Designing a minibinder against a TF-B3 domain

An exposed patch of strand and loop poses two chemical problems for a binder. Its nonpolar side chains need to be covered by a surface of matching shape, while any polar group buried along with them needs a partner to replace the water it loses. The target here, a TF-B3 domain-containing protein from Acereae, presents such a patch, with aromatic and branched side chains lying among hydroxyls and a few charges.

The target sequence, which may represent one domain of the protein, is: MVPHFKISKFLTYSDITSKIALPIEIVEPMIPIMNGKNFVDLKVVDSRDQKWKLRYYTQPNGNQKVLVFTTGWLQFVRAKRLQVGDEFTFSGHQVRAVDGEWEMQYMIQVTRPGFVTFQGQPIIYLYVDYFLRD

The starting binder has 72 residues: GPEEIIKIKEELKELLKLMKSKEELKNLRDVQDYYFPINYDPKDSEEIKARKKLLHSVIIAAIDERIKELSQ

Computed backbone of the complex, before any changes:
Amino acid sequence: MVPHFKISKFLTYSDITSKIALPIEIVEPMIPIMNGKNFVDLKVVDSRDQKWKLRYYTQPNGNQKVLVFTTGWLQFVRAKRLQVGDEFTFSGHQVRAVDGEWEMQYMIQVTRPGFVTFQGQPIIYLYVDYFLRD
Amino acid sequence: GPEEIIKIKEELKELLKLMKSKEELKNLRDVQDYYFPINYDPKDSEEIKARKKLLHSVIIAAIDERIKELSQ
């Protein structure tokens, strides 16, 4: 299954304490979804099939340097105990809705280097959920 | 060296015991396949490239062995 779009970034301190700044590559795929608005509320699914509501926001009137998840983001950060250096991935997959129209299914996942290394470098990566005790 | 590969195989075996289901292991396998091309560096020597491919194959083989164990 090939995603309609997929973007990734390594989380910064600002990302996990405030709003996550998204890579510029997200702008073009989101244009039709935004439908002229400066925000949209997305239902996203994480790597454990849990659902989250995240607000994608861009600054009005064309300043596309502000590309963030706002509402819901810090709740996700706390729940997953995200850390600086974790890699965040956001993707959209076109699926067929019940009415026969195409709709976008949004997914998020976060990964972290595991404990196995070779010459001081991590060689295996895990979903952050595997670092939670429960 | 070969001693390092043996140690890595043992460490992977212990790590993979934390995965309790085939679904978890298949998802983990997909994560490793995602990172393999990202960790590719065209400036690496052919020796380093071959070593990265070997390590990837070792990781995938360990995951597949664990999946097989859970299928029995």

All structures here are predictions, and every effect on binding is computed from them rather than measured.

The binder uses three helices. Helix 1 lies against target V116, F118, I123, I124 and L126. Helix 2 follows the target strand from Y125 to Y127 and reaches target E87 and T111, while helix 3 meets target F118 and I123. Each variant is made from the current lead, the best design so far, and compared with it.

The first variant is L12D/Q32V. Binder L12, in helix 1, rests on target V116, and binder Q32, in helix 2, touches target I124 and hydrogen bonds to the backbone of target Y125. The pair is predicted to diminish binding greatly, and the starting design stays. No reliable pose emerges. Aspartate puts a charge against a nonpolar surface and valine cannot form a side-chain hydrogen bond, so either mutation could be responsible.

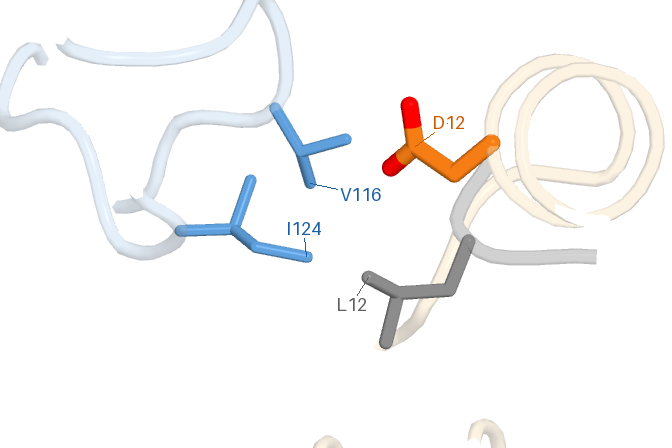
L12D near target V116 and I124, with the variant laid onto the earlier pose, the old side chain gray, the new one orange and target residues blue. The close-ups each come from a single predicted structure, whose polar contacts are dashed; the text follows the consensus of the predictions, so the two can differ.

K20Q alters the binder loop after helix 1, where the lysine has no lasting contact with the target. Predicted binding is essentially unchanged, and the mutation is not kept. The glutamine finds no partner either, which probably explains why losing the charge matters so little.

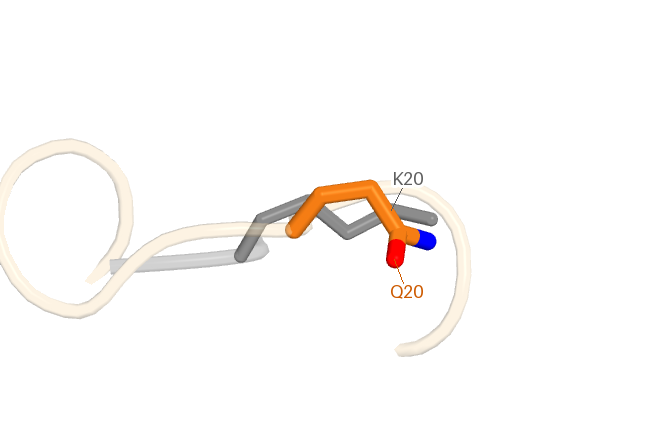
K20Q, with no target residue near enough to be drawn.

Y35L replaces a helix 2 tyrosine that lies against target E87, T111 and Y125 and hydrogen bonds to the first two. This variant is predicted to bind far more weakly and is dropped. It cannot be placed on the target with confidence. Leucine is nonpolar but offers neither the ring nor the hydroxyl, and this partly polar site may need both.

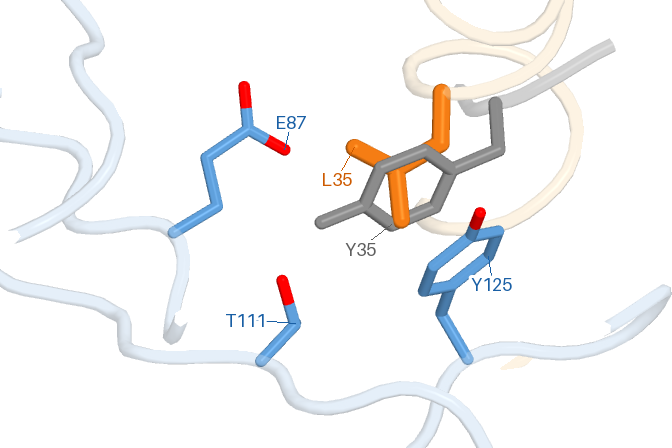
Y35L beside target E87, T111 and Y125.

Q32N shortens the binder glutamine that reaches the backbone of target Y125 and touches target I124. Binding is predicted to be much worse, so the starting design remains the current lead. Again the pose is uncertain. Asparagine carries the same amide on a side chain one methylene shorter, which suggests that reach matters as well as chemistry, since a backbone partner has little freedom to move closer.

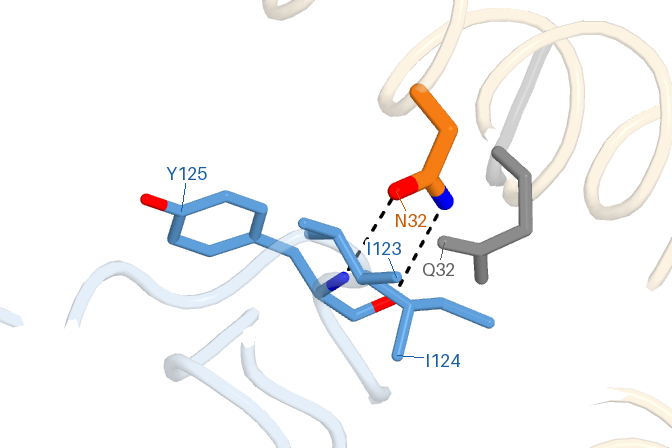
Q32N with target I123, I124 and Y125.

L28F/L55F enlarges two binder leucines, L28 in helix 2 against target L126 and L55 in helix 3 against target F118 and I123. Together the mutations are predicted to boost binding, and this variant becomes the current lead. Both rings keep the partners of the leucines, but the contacts of helix 1 change. Binder E11 gains a hydrogen bond to the backbone of target V116, binder L12 trades target V116 for I124, and binder L15 trades target I124 for Y130. The added bulk may alter how the bundle sits, though neither mutation can be credited alone.

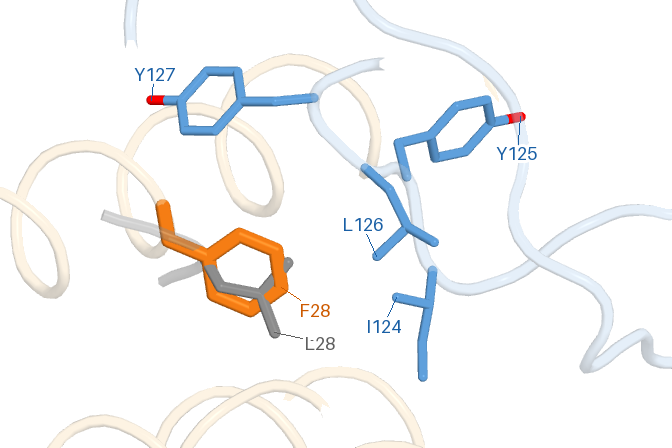
L28F alongside target I124, Y125, L126 and Y127.

E4D trims a helix 1 glutamate that leans on target F118. The prediction shows no appreciable change in binding, and E4 stays. Aspartate only grazes target T117 and F118, so the original contact probably contributes little.

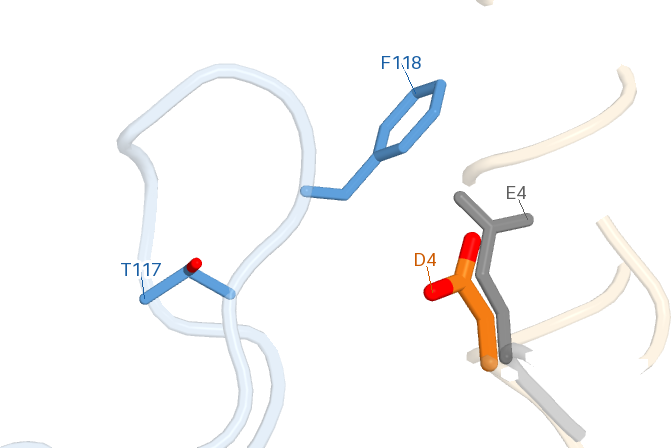
E4D near target T117 and F118.

I38K/F55L changes a helix 2 isoleucine with no persistent target contact and removes the binder ring lying on target F118 and I123. The variant is predicted to bind about as well as the current lead, which is retained. Binder L55 touches only target F118, and the hydrogen bond from binder E11 to target V116 disappears, while binder F28 and Q32 gain contact with target I124. Unless the lysine compensates, a ring at position 55 appears dispensable.

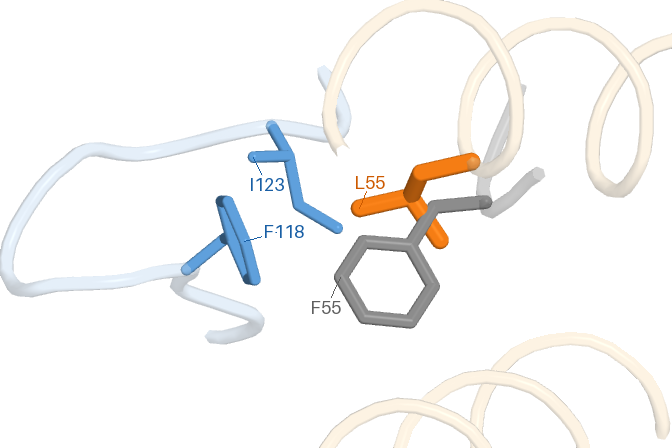
F55L with target F118 and I123.

In E14S/I59K, the helix 1 glutamate being replaced just brushes target R133, whereas the helix 3 isoleucine sits on target I124. The combination is predicted to bind worse and is set aside. Binder S14 has no regular partner, while K59 contacts target I123 and I124 and hydrogen bonds to the I123 backbone. Binder Y34 also loses contact with target E87. The new bond may not repay the cost of placing a charge among isoleucines, although serine could also weaken helix 1.

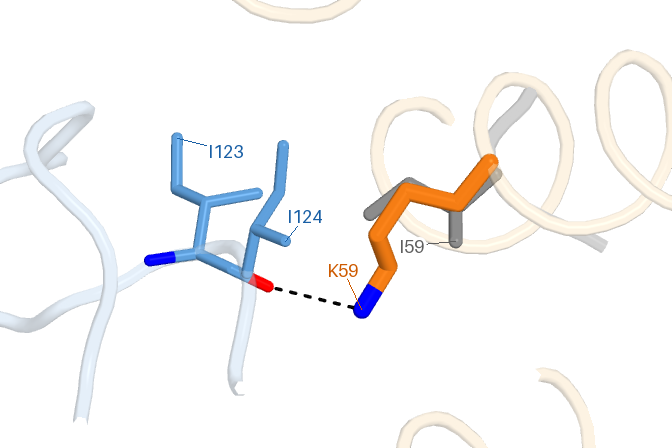
I59K beside target I123 and I124.

P37K replaces a helix 2 proline that makes no sustained contact with the target. The resulting binder is predicted to bind more tightly and becomes the current lead, carrying L28F/P37K/L55F. The lysine does not engage the target either. Elsewhere, binder F28 gains contact with target Y127, while binder V31 and Y34 lose their packing against target Y125 and E87, respectively. These contacts do not readily explain the gain. Proline lacks a backbone amide hydrogen, so its removal may let helix 2 take a more favorable shape.

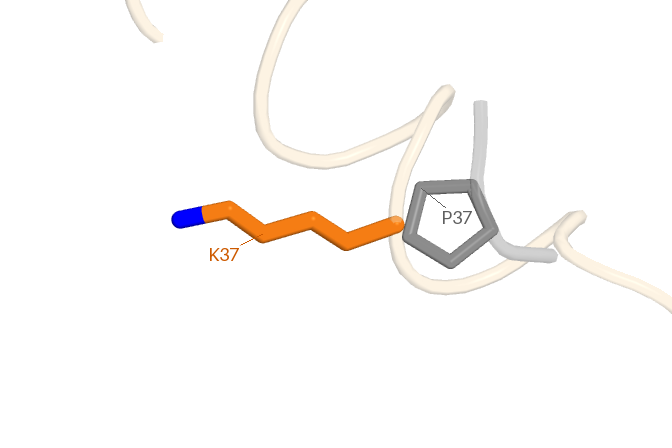
P37K, with no target residue within drawing distance.

Q32F puts an aromatic ring in place of the binder amide that hydrogen bonds to the backbone of target Y125. It is predicted to diminish binding sharply and is discarded. No dependable pose is found. Valine, asparagine and phenylalanine have now all appeared here in much weaker predictions, consistent with a need for both the length and the polar tip of glutamine.

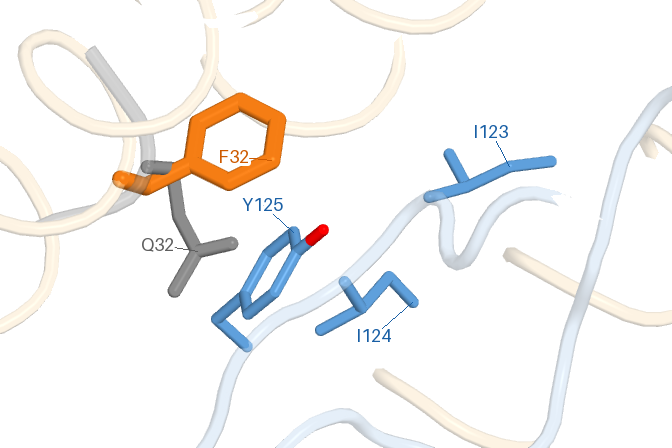
Q32F near target I123, I124 and Y125, with the variant laid onto the earlier pose.

K52N shortens a helix 3 lysine that lies against target F118 in the current lead. This variant is predicted to bind more weakly, so K52 stays. Asparagine scarcely reaches the ring, binder I48 loses its contact with it, and binder E24 no longer rests on target R48. The methylene chain of lysine probably serves as a nonpolar surface that asparagine cannot supply.

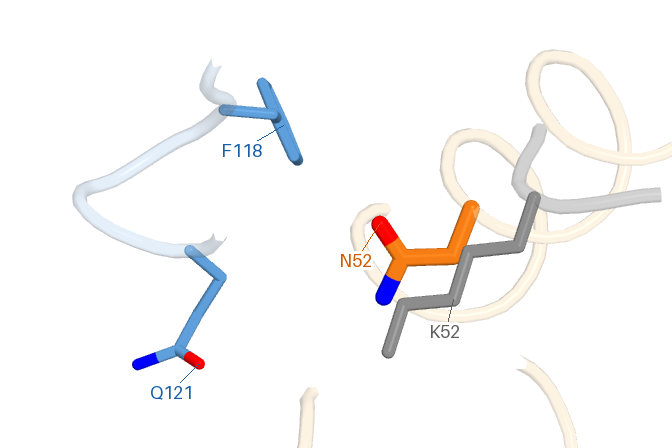
K52N with target F118 and Q121.

F28L/F55L restores both original leucines. Binder F28 contacts target L126 and Y127, with a backbone hydrogen bond to the latter, and binder F55 covers target F118 and I123. The reversion is predicted to bind worse and is not adopted. Binder L55 keeps both partners, but L28 retains only target L126. Helix 1 regains several starting contacts while binder E11 loses its hydrogen bonds to the backbone of target F115 and V116. Since F55L was tolerated alongside I38K, position 28 is the likelier cause.

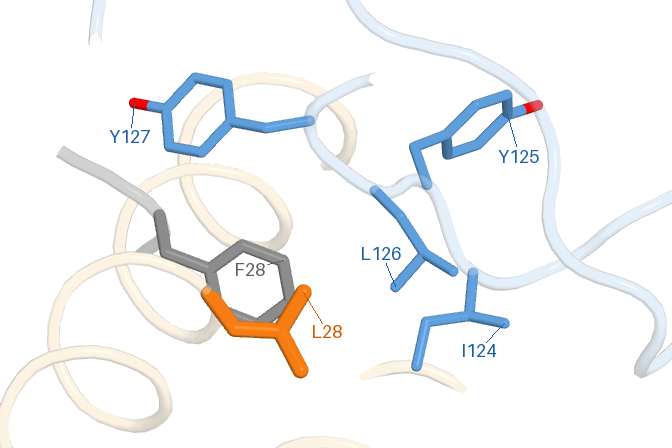
F28L with target I124, Y125, L126 and Y127.

K20Q/F28L pairs a change at the unengaged loop lysine with removal of the binder ring on target L126 and Y127. Predicted binding is far worse, and the current lead stands. The pose shifts, leaving binder L28 against target L126 and Y130, with a backbone hydrogen bond to Y130, and binder Q20 in faint contact with target R133. Binder E11 again loses its bonds to the target backbone. K20Q alone was neutral in the starting design, so F28L or the combination probably drives the loss.

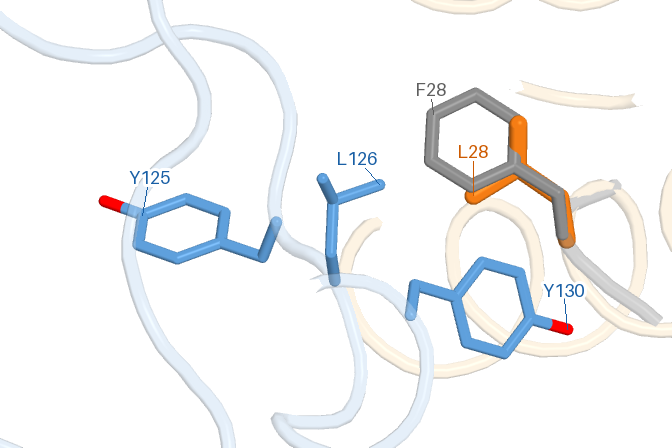
F28L near target Y125, L126 and Y130, with the old binder laid onto the new pose.

K7E/F28L reverses the charge of a helix 1 lysine touching target V116 and again takes the ring away from target L126 and Y127. These mutations are predicted to diminish binding, and neither is kept. In a shifted pose, binder E7 has no stable contact, L28 holds only target L126, and the same bonds from binder E11 are missing. The recurring pattern suggests that F28 helps seat this version of the binder, although K7E may share the blame.

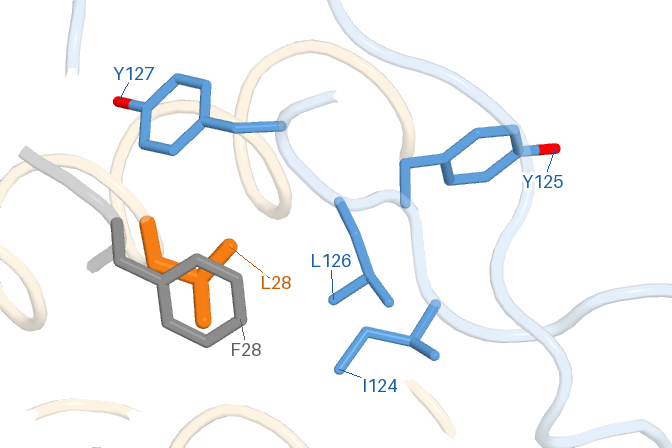
F28L beside target I124, Y125, L126 and Y127.

K20Q/I38Q places glutamine at two binder positions, in the loop and helix 2, that lack consistent target contacts. Binding is predicted to stay much the same, and the current lead is unchanged. Binder Q20 only skims target R48 and binder Q38 remains free, as might be expected for positions outside the main interface.

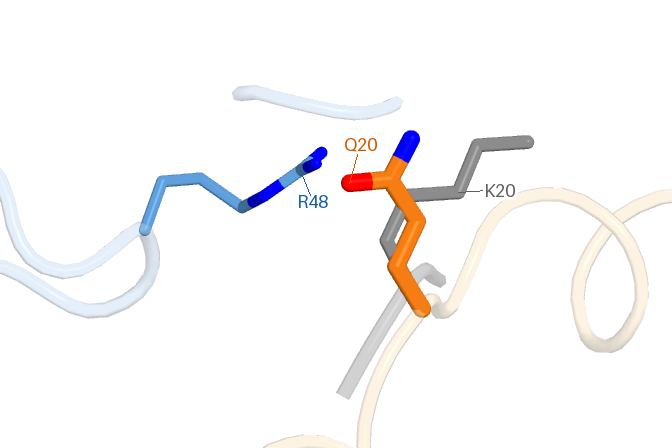
K20Q near target R48.

M19G/F28L removes a loop side chain that rests on target Y130, together with the binder ring on target L126 and Y127. The variant is predicted to bind better and becomes the current lead. Binder G19 hardly meets target Y130 and binder L15 leaves it, but binder L28 now contacts target L126, Y127 and Y130 while keeping the backbone hydrogen bond to Y127. Binder K20 gains contact with target R48, and binder E24 with target Y127. Glycine may provide room or flexibility that lets leucine settle as it did not while M19 was present. M19G is not tested alone, so the gain belongs to the pair.

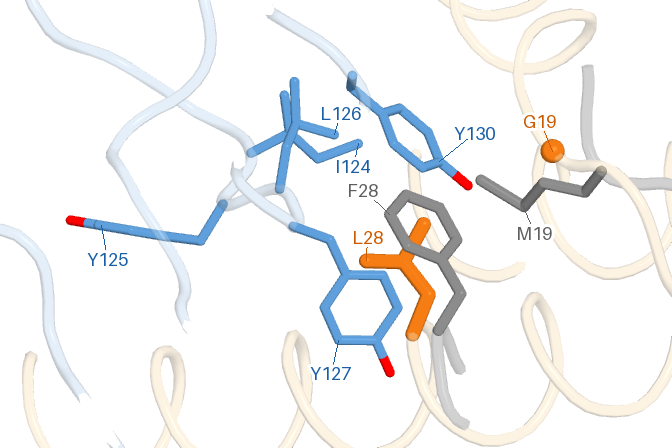
M19G/F28L with target I124, Y125, L126, Y127 and Y130.

The best design overall is therefore M19G/P37K/L55F, with position 28 back at its original leucine. It is predicted to bind far more tightly than the starting design, and its interface is modelled with confidence.

Its sequence is: GPEEIIKIKEELKELLKLGKSKEELKNLRDVQDYYFKINYDPKDSEEIKARKKLFHSVIIAAIDERIKELSQ

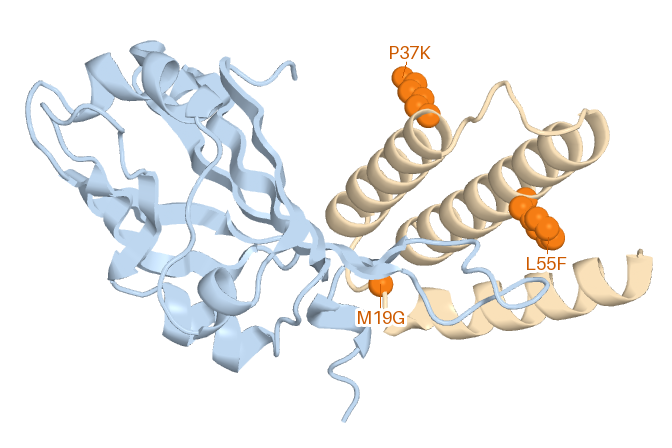
The whole final complex, with the target pale blue, the binder pale orange and side chains that differ from the start as orange spheres.

For this target, the predictions favor precise polar contacts from helix 2 surrounded by nonpolar packing. Binder position 32 calls for glutamine to reach the backbone of target Y125, and position 35 for tyrosine to bond with target E87 and T111. Binder position 28 needs a hydrophobic side chain spanning target L126 and Y127: phenylalanine when the loop carries M19, or leucine when it carries G19. Binder I8, L12, L15, F55 and I59 cover the nonpolar patch around target V116, F118, I123 and I124, with leucine apparently acceptable at 55 and the long lysine preferred to asparagine at 52.

The predictions also favor lysine over proline at binder position 37, and largely tolerate the changes tried at 4 and 38. They argue against shortening Q32 or removing its amide, replacing Y35 with leucine, and shrinking F28 while M19 remains. Less certainly, because the evidence comes from paired mutations, they disfavor charges at binder positions 12 and 59, where the target offers mostly hydrocarbon.